The target was a GAF domain-containing protein from Phytophthora.

Target sequence: MPKTAANGSVPDAPIPLNEKDRLAAIARSRIMGLEDASELDMLCNLAASQLDCTISIVTAVTAGQMTVLGSNKEDLRRVTLPREHSFCQHTVMTSTPLLVPHPEADVRFQNINGRTAFDVRCYCGFPIVDEDNTVIGSLLFGNEEVG

Starting minibinder sequence: DDDDDEEDDDLIKLLQLFARTLRKQIKRAIKVYEDNGDDDLREFIKALRRAASAVSELVKGIEERRAARRR

Predicted starting complex, target first:
């Protein structure tokens, strides 16, 4: 019997009001089938360089999971986390950027595996939206040092 | 191969959505920058523009490999 969030002290992920539409848009876009595409890794390399960040990832958040579709970090490519352990659980809640300068001090992020697994000291999440302004993915930047 | 062409089409569509999203965020960021003059935001806008340009170059590369397969 698997352990639950009540035993691990990680709260359930928030669910946006348009979750059904969001999941349908992800399915229509077929982005989950693009996990082997090196172009997303190349995008992350260029974006991290342009923003002077150590970590960049492109992700999709499905009903229960966050999947890395591309990254400048080889170890992060094709990684899957439970949705409630990802930074992206909050990026899908709005179509606006999410800035978290100190995730270790933010109650939304301080105890999640995504923060500790990526060793992120600051976080900027950009929702990727379709033609209907529905979030289908995220472009995330993180830095191992403050600033 | 027809499977490679379908995957390239899906990838182009996704990259074009990323570019569209980046351009929308650039527009929003410019509006905020006009309001507060934050130099860090100005540098962020420049970085987003360069990322959007990089997406265009990736699409070109995919289109070129499709053309090469048809020769």
């Amino acid at each position: 019997m698997p352990k639950t969030a009540a035993n691990g002290s990680v709260p359930d992920a928030p669910i946006p009001l348009n979750e059904k539409d969001r999941l349908a848009a992800i399915a229509r876009s077929r982005i989950m089938g693009l996990e082997d595409a090196s172009e997303l890794d190349m995008l992350c390399n260029l974006a991290a360089s342009q923003l002077d960040c150590t970590i960049s990832i492109v992700t999709a958040v499905t009903a229960g999971q966050m999947t890395v579709l591309g990254s400048n970090k080889e170890d992060l490519r094709r990684v899957t986390l439970p949705r409630e352990h990802s930074f992206c659980q909050h990026t899908v809640m709005t179509s606006t950027p999410l800035l978290v300068p100190h995730p270790e001090a933010d109650v939304r992020f301080q105890n999640i595996n995504g923060r500790t697994a990526f060793d992120v000291r600051c976080y900027c999440g950009f929702p990727i939206v379709d033609e209907d302004n529905t979030v289908i993915g995220s472009l995330l930047f993180g830095n191992e040092e403050v600033g | 191969d027809d499977d490679d062409d379908e995957e390239d089409d899906d990838l182009i569509k996704l990259l074009q959505l990323f570019a569209r999203t980046l351009r929308k965020q650039i527009k929003r960021a410019i509006k905020v920058y006009e309001d507060n003059g934050d130099d860090d935001l100005r540098e962020f806008i420049k970085a987003l523009r360069r990322a959007a340009s990089a997406v265009s170059e990736l699409v070109k590369g995919i289109e070129e490999r499709r053309a090469a397969r048809r020769r």

All structures and binding effects described here were predicted by computation, and none was measured.

## Candidate 1: Leu14Ser

Leu14Ser, in the binder's first helix, reduced predicted binding. Leu14 had rested against a hydrophobic cluster formed by target Ile31, Leu34 and Leu40, whereas the serine variant could not be placed on the target with confidence. A small polar side chain probably left this cluster poorly covered. The starting design remained the parent sequence.

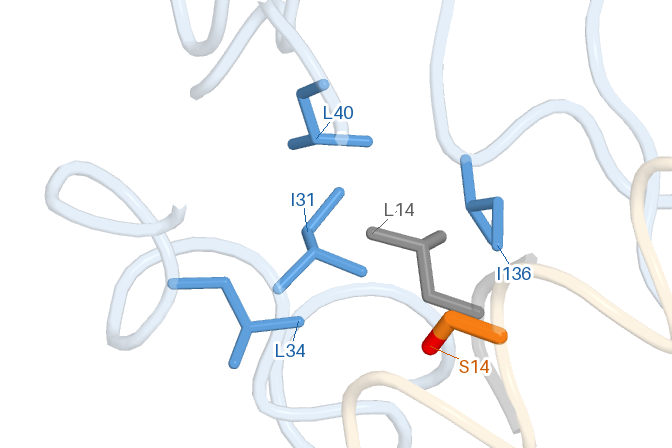
Leu14Ser overlaid on the parent pose near target Ile31, Leu34, Leu40 and Ile136, with the old side chain in gray, the new one in orange and target residues in blue. These views use one predicted model apiece and draw its polar contacts as dashes; a bond that most other predictions lack is treated as absent in the text.

## Candidate 2: Leu11Phe

With Leu11Phe, one turn earlier in the same helix, the binder ranked lower than the parent sequence. Leu11 had contacted target Leu34, Ala37, Glu39 and Leu40, but no reliable binding mode emerged with phenylalanine. As both side chains are hydrophobic, the bulk or rigidity of the ring was the likely difficulty. The substitution was dropped.

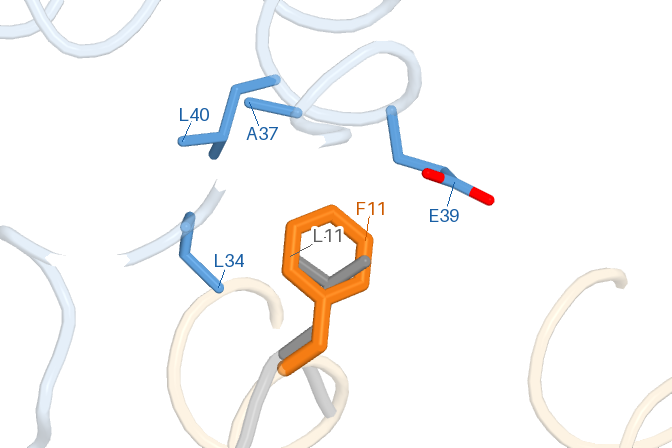
Leu11Phe with target Leu34, Ala37, Glu39 and Leu40.

## Candidate 3: Leu17Phe

Leu17Phe, also in the first helix, left predicted binding essentially unchanged. Leucine had touched target Asp130, and the larger ring additionally reached target Val129, Glu131 and Ile136. The site evidently had room for an aromatic group, but the wider contact brought no clear benefit, so Leu17 was kept.

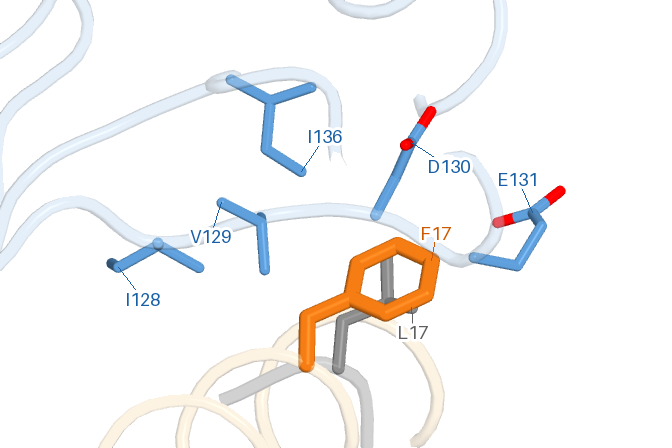
Leu17Phe beside target Ile128, Val129, Asp130, Glu131 and Ile136.

## Candidate 4: Gln25Glu

Predicted binding was improved by Gln25Glu, further along the first helix. Glutamine and glutamate both lay against target Pro97 and Phe126, so the local contacts did not explain the gain. Elsewhere, binder Glu6 formed a new salt bridge with target Arg30. Since the substitution added a negative charge with little change in shape, an electrostatic effect or a small shift of the helix may have been responsible. This candidate became the parent sequence.

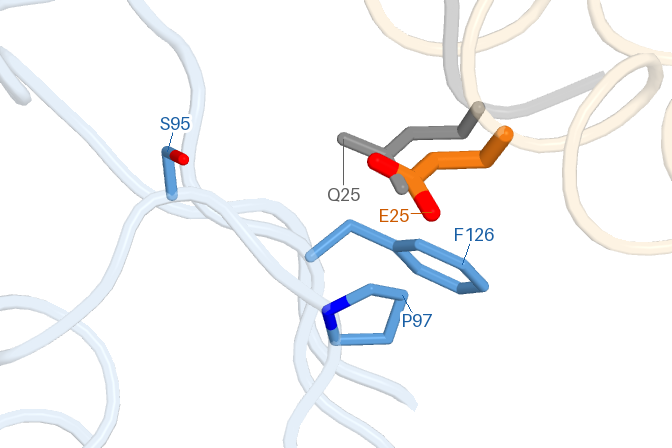
Gln25Glu near target Ser95, Pro97 and Phe126.

## Candidate 5: Leu11Phe

Leu11Phe, now made in the parent sequence carrying Glu25, was predicted to be severely damaging. Leucine had again occupied the site formed by target Leu34, Ala37, Glu39 and Leu40, and again the variant's position on the target was uncertain. The repeat supported the inference that a ring fits poorly here, and Leu11 was retained.

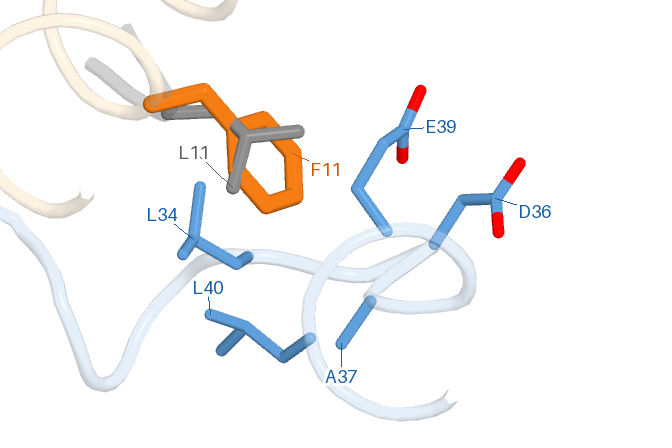
Leu11Phe among target Leu34, Asp36, Ala37, Glu39 and Leu40.

## Candidate 6: Ala51Ile

The binder carrying Ala51Ile, in the second helix, was predicted to bind much more tightly. Alanine had made no consistent contact with the target, while isoleucine reached Ala47, Gln50 and Leu51 on a target helix. The larger branched side chain probably filled a gap between the two helices and buried nonpolar surface. The gain came despite the loss of a hydrogen bond from binder Arg20 to the backbone of target Val129. Ile51 joined Glu25 in the parent sequence.

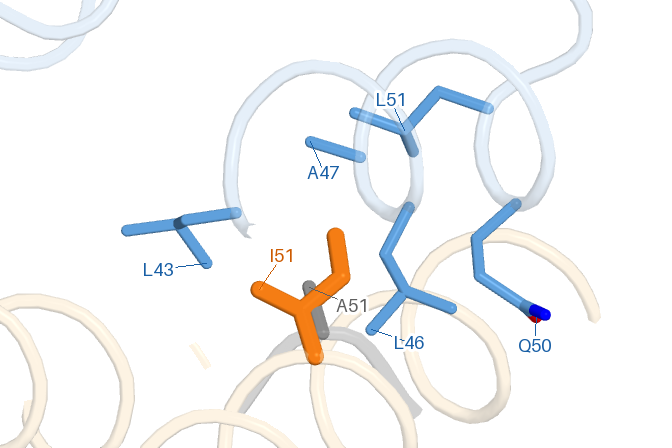
Ala51Ile with target Leu43, Leu46, Ala47, Gln50 and Leu51.

## Candidate 7: Ile62Asn

Ile62Asn, later in the second helix, was expected to reduce affinity. Isoleucine had leaned against target Glu39, and asparagine formed a hydrogen bond to that residue instead. Contacts between binder Leu11 and target Ala37, and between binder Leu48 and target Phe126, also disappeared. Polar groups must shed water to pair with each other, so the new bond may have returned too little to offset the lost packing. Ile62 stayed.

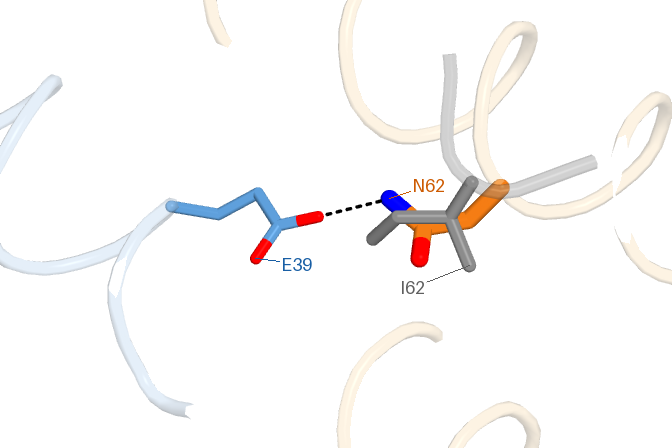
Ile62Asn next to target Glu39.

## Candidate 8: Arg28Gln

Arg28Gln, in the first helix, was predicted to be tolerated, with no clear gain. In the parent sequence, arginine had only grazed target Thr96 and Pro97, and glutamine made no persistent contact. Binder Phe18 regained contact with target Leu40, and binder Arg20 recovered its hydrogen bond to the backbone of target Val129. Position 28 appeared peripheral, and the substitution was not adopted.

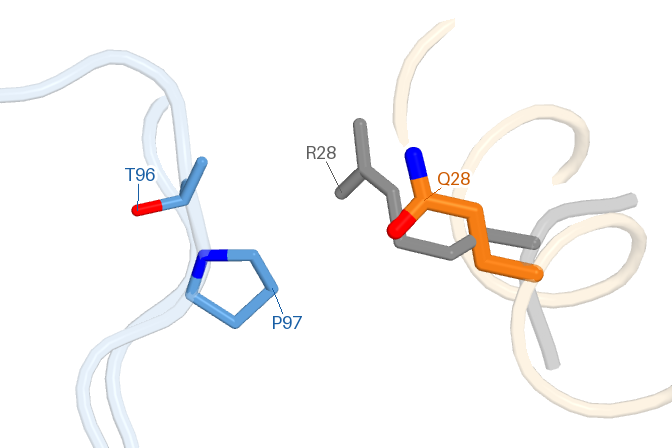
Arg28Gln near target Thr96 and Pro97.

## Candidate 9: Arg20Lys

The candidate with Arg20Lys, in the first helix, ranked about level with the parent sequence. Arginine had donated a hydrogen bond to the backbone of target Asp130, whereas lysine kept the positive charge but merely brushed target Asp130 and Glu131. Binder Leu14 also lost contact with target Leu34, as did binder Leu48 with target Phe126. The hydrogen bond thus seemed dispensable, although Arg20 was kept.

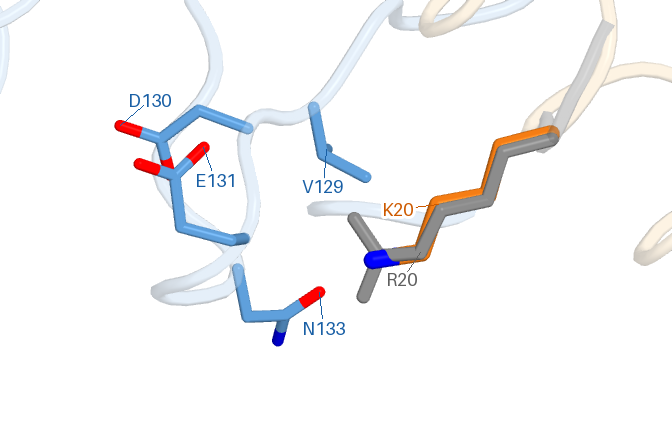
Arg20Lys beside target Val129, Asp130, Glu131 and Asn133.

## Candidate 10: Leu11Val

Predicted binding was about the same after Leu11Val. The shorter side chain still met target Leu34 but no longer reached target Ala37, Glu39 or Leu40, and binder Asp10 and Leu14 both lost contact with target Leu34. Set beside the phenylalanine results, this suggested that position 11 accepted a loss of volume more readily than a gain. The parent sequence was retained.

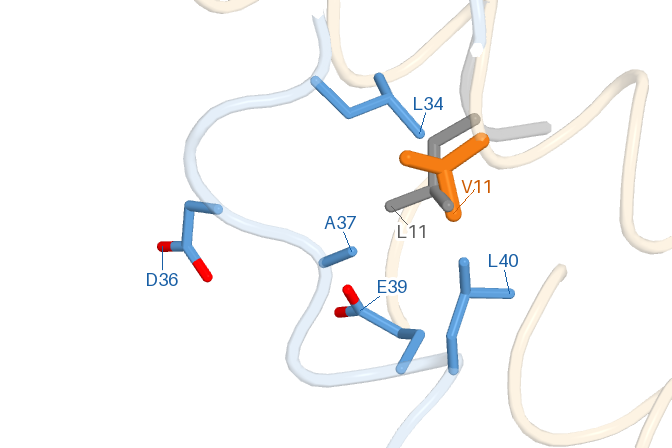
Leu11Val with target Leu34, Asp36, Ala37, Glu39 and Leu40.

## Candidate 11: Glu25Asp

Glu25Asp was expected to have little effect on affinity. Aspartate, shorter by one methylene group, stayed against target Pro97 but fell short of target Phe126. The similar performance of the two acids was consistent with charge mattering more than reach at this position, although the contacts showed no positively charged partner for either. Glu25 was carried forward.

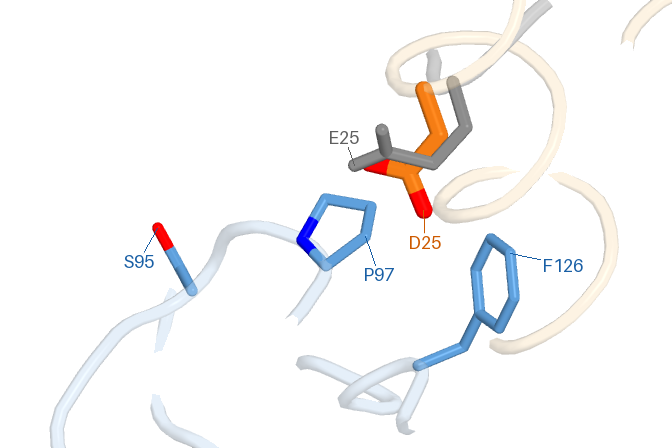
Glu25Asp near target Ser95, Pro97 and Phe126.

## Candidate 12: Phe18Ile

Phe18Ile, in the middle of the first helix, was predicted to be advantageous. Phenylalanine had contacted target Leu43, Ile128 and Leu139. Isoleucine kept the first two and exchanged the last for target Val58, while binder Asp10 and Leu14 lost contact with target Leu34. This hydrophobic site, where a target helix meets several strands, may accommodate a compact branched side chain more comfortably than a flat ring. Ile18 entered the parent sequence alongside Glu25 and Ile51.

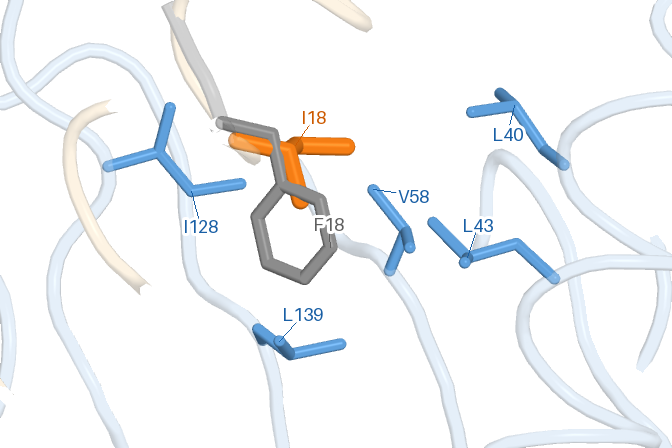
Phe18Ile among target Leu40, Leu43, Val58, Ile128 and Leu139.

## Candidate 13: Ala54Gly

Ala54Gly, in the second helix, left predicted binding roughly unchanged. The alanine methyl group had sat against target Leu46, with which glycine made only marginal contact. Glycine also tends to destabilize helices, but neither effect carried an evident cost here. The parent sequence kept Ala54.

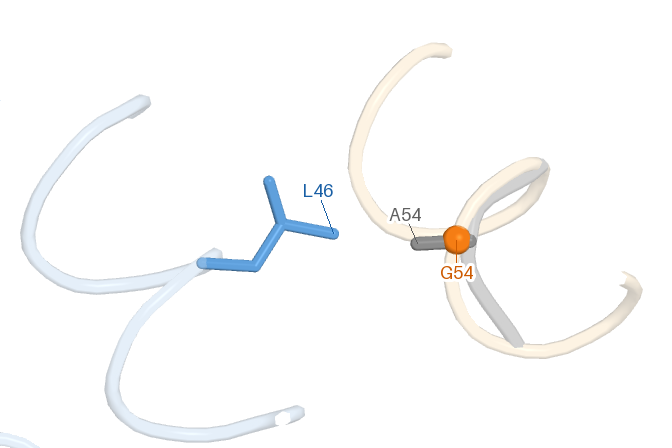
Ala54Gly next to target Leu46.

## Candidate 14: Leu11Thr

With Leu11Thr, the binder ranked neither clearly higher nor lower. Leucine's contacts with target Leu34, Ala37, Glu39 and Leu40 gave way to a light touch on target Leu34 and Glu39. Threonine resembles valine in shape but carries a hydroxyl group, so the position appeared to accept some polarity as well as a smaller size. Leu11 remained.

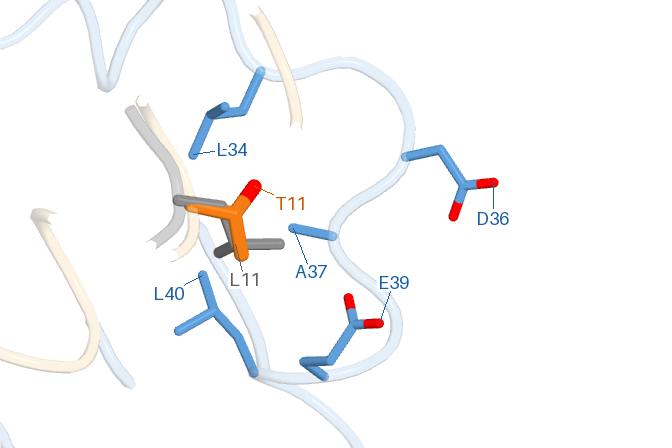
Leu11Thr beside target Leu34, Asp36, Ala37, Glu39 and Leu40.

## Candidate 15: Ile18Val

Ile18Val was predicted to be neutral. Isoleucine had fitted against target Leu43, Val58 and Ile128, whereas valine only skimmed target Leu43, Ile128 and Leu139. New contacts formed between binder Leu22 and target Leu139, and between binder Ile51 and target Leu43. These neighbours may have compensated for the missing carbon, and the result agreed with a preference for compact branched residues here. Ile18 was kept.

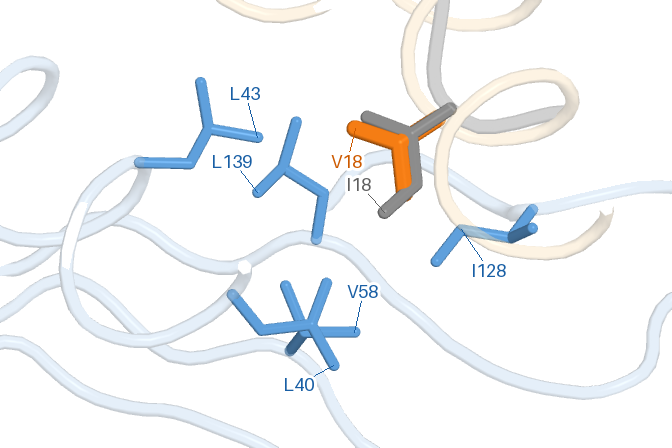
Ile18Val with target Leu40, Leu43, Val58, Ile128 and Leu139.

## Candidate 16: Val55Ile

Val55Ile, in the second helix, made no appreciable difference to predicted binding. Both side chains lay against target Leu43. The added carbon found no new partner, which suggested that valine already covered this spot adequately. The substitution was not carried forward.

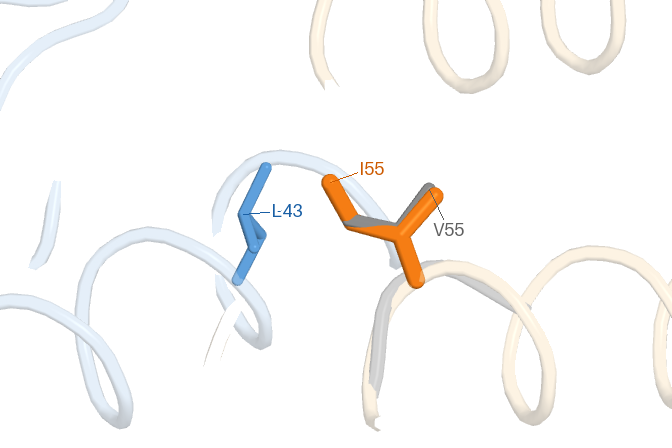
Val55Ile next to target Leu43.

## Final design and target preferences

The best design was candidate 12, which carried Phe18Ile + Gln25Glu + Ala51Ile. It ranked far higher than the starting design, and its interface was predicted with confidence.

Final sequence: DDDDDEEDDDLIKLLQLIARTLRKEIKRAIKVYEDNGDDDLREFIKALRRIASAVSELVKGIEERRAARRR

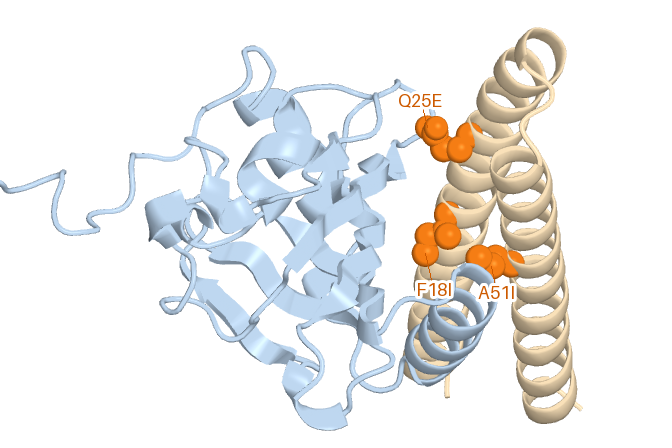
The final complex, with the target in pale blue, the binder in pale orange and the side chains of Phe18Ile + Gln25Glu + Ala51Ile as orange spheres.

The predictions favored a binder whose two helices covered the target's hydrophobic surface with well-sized aliphatic side chains. The largest gain came from isoleucine at binder position 51, against target Ala47, Gln50 and Leu51. Position 18, facing target Leu43 and Ile128, favored isoleucine over phenylalanine, with valine doing about as well as isoleucine. Leucine was preferred to serine at position 14, against target Ile31 and Leu40, and isoleucine to asparagine at position 62, against target Glu39. Binder Val55 and Leu58 added cover over target Leu43, although the latter was never varied.

Around this core, the predictions favored an acidic residue at binder position 25, beside target Pro97. The final model also held salt bridges from binder Asp10, Lys13 and Arg65 to target Arg30, Glu131 and Glu39, respectively, but their contributions were not tested. Binder position 11 accepted leucine, valine or threonine, and positions 17, 20, 28, 54 and 55 tolerated the single substitution tried at each. The changes to avoid, as judged by predicted binding, were a bulky ring at position 11 or 18, a return to alanine at position 51, and small polar residues in place of Leu14 or Ile62.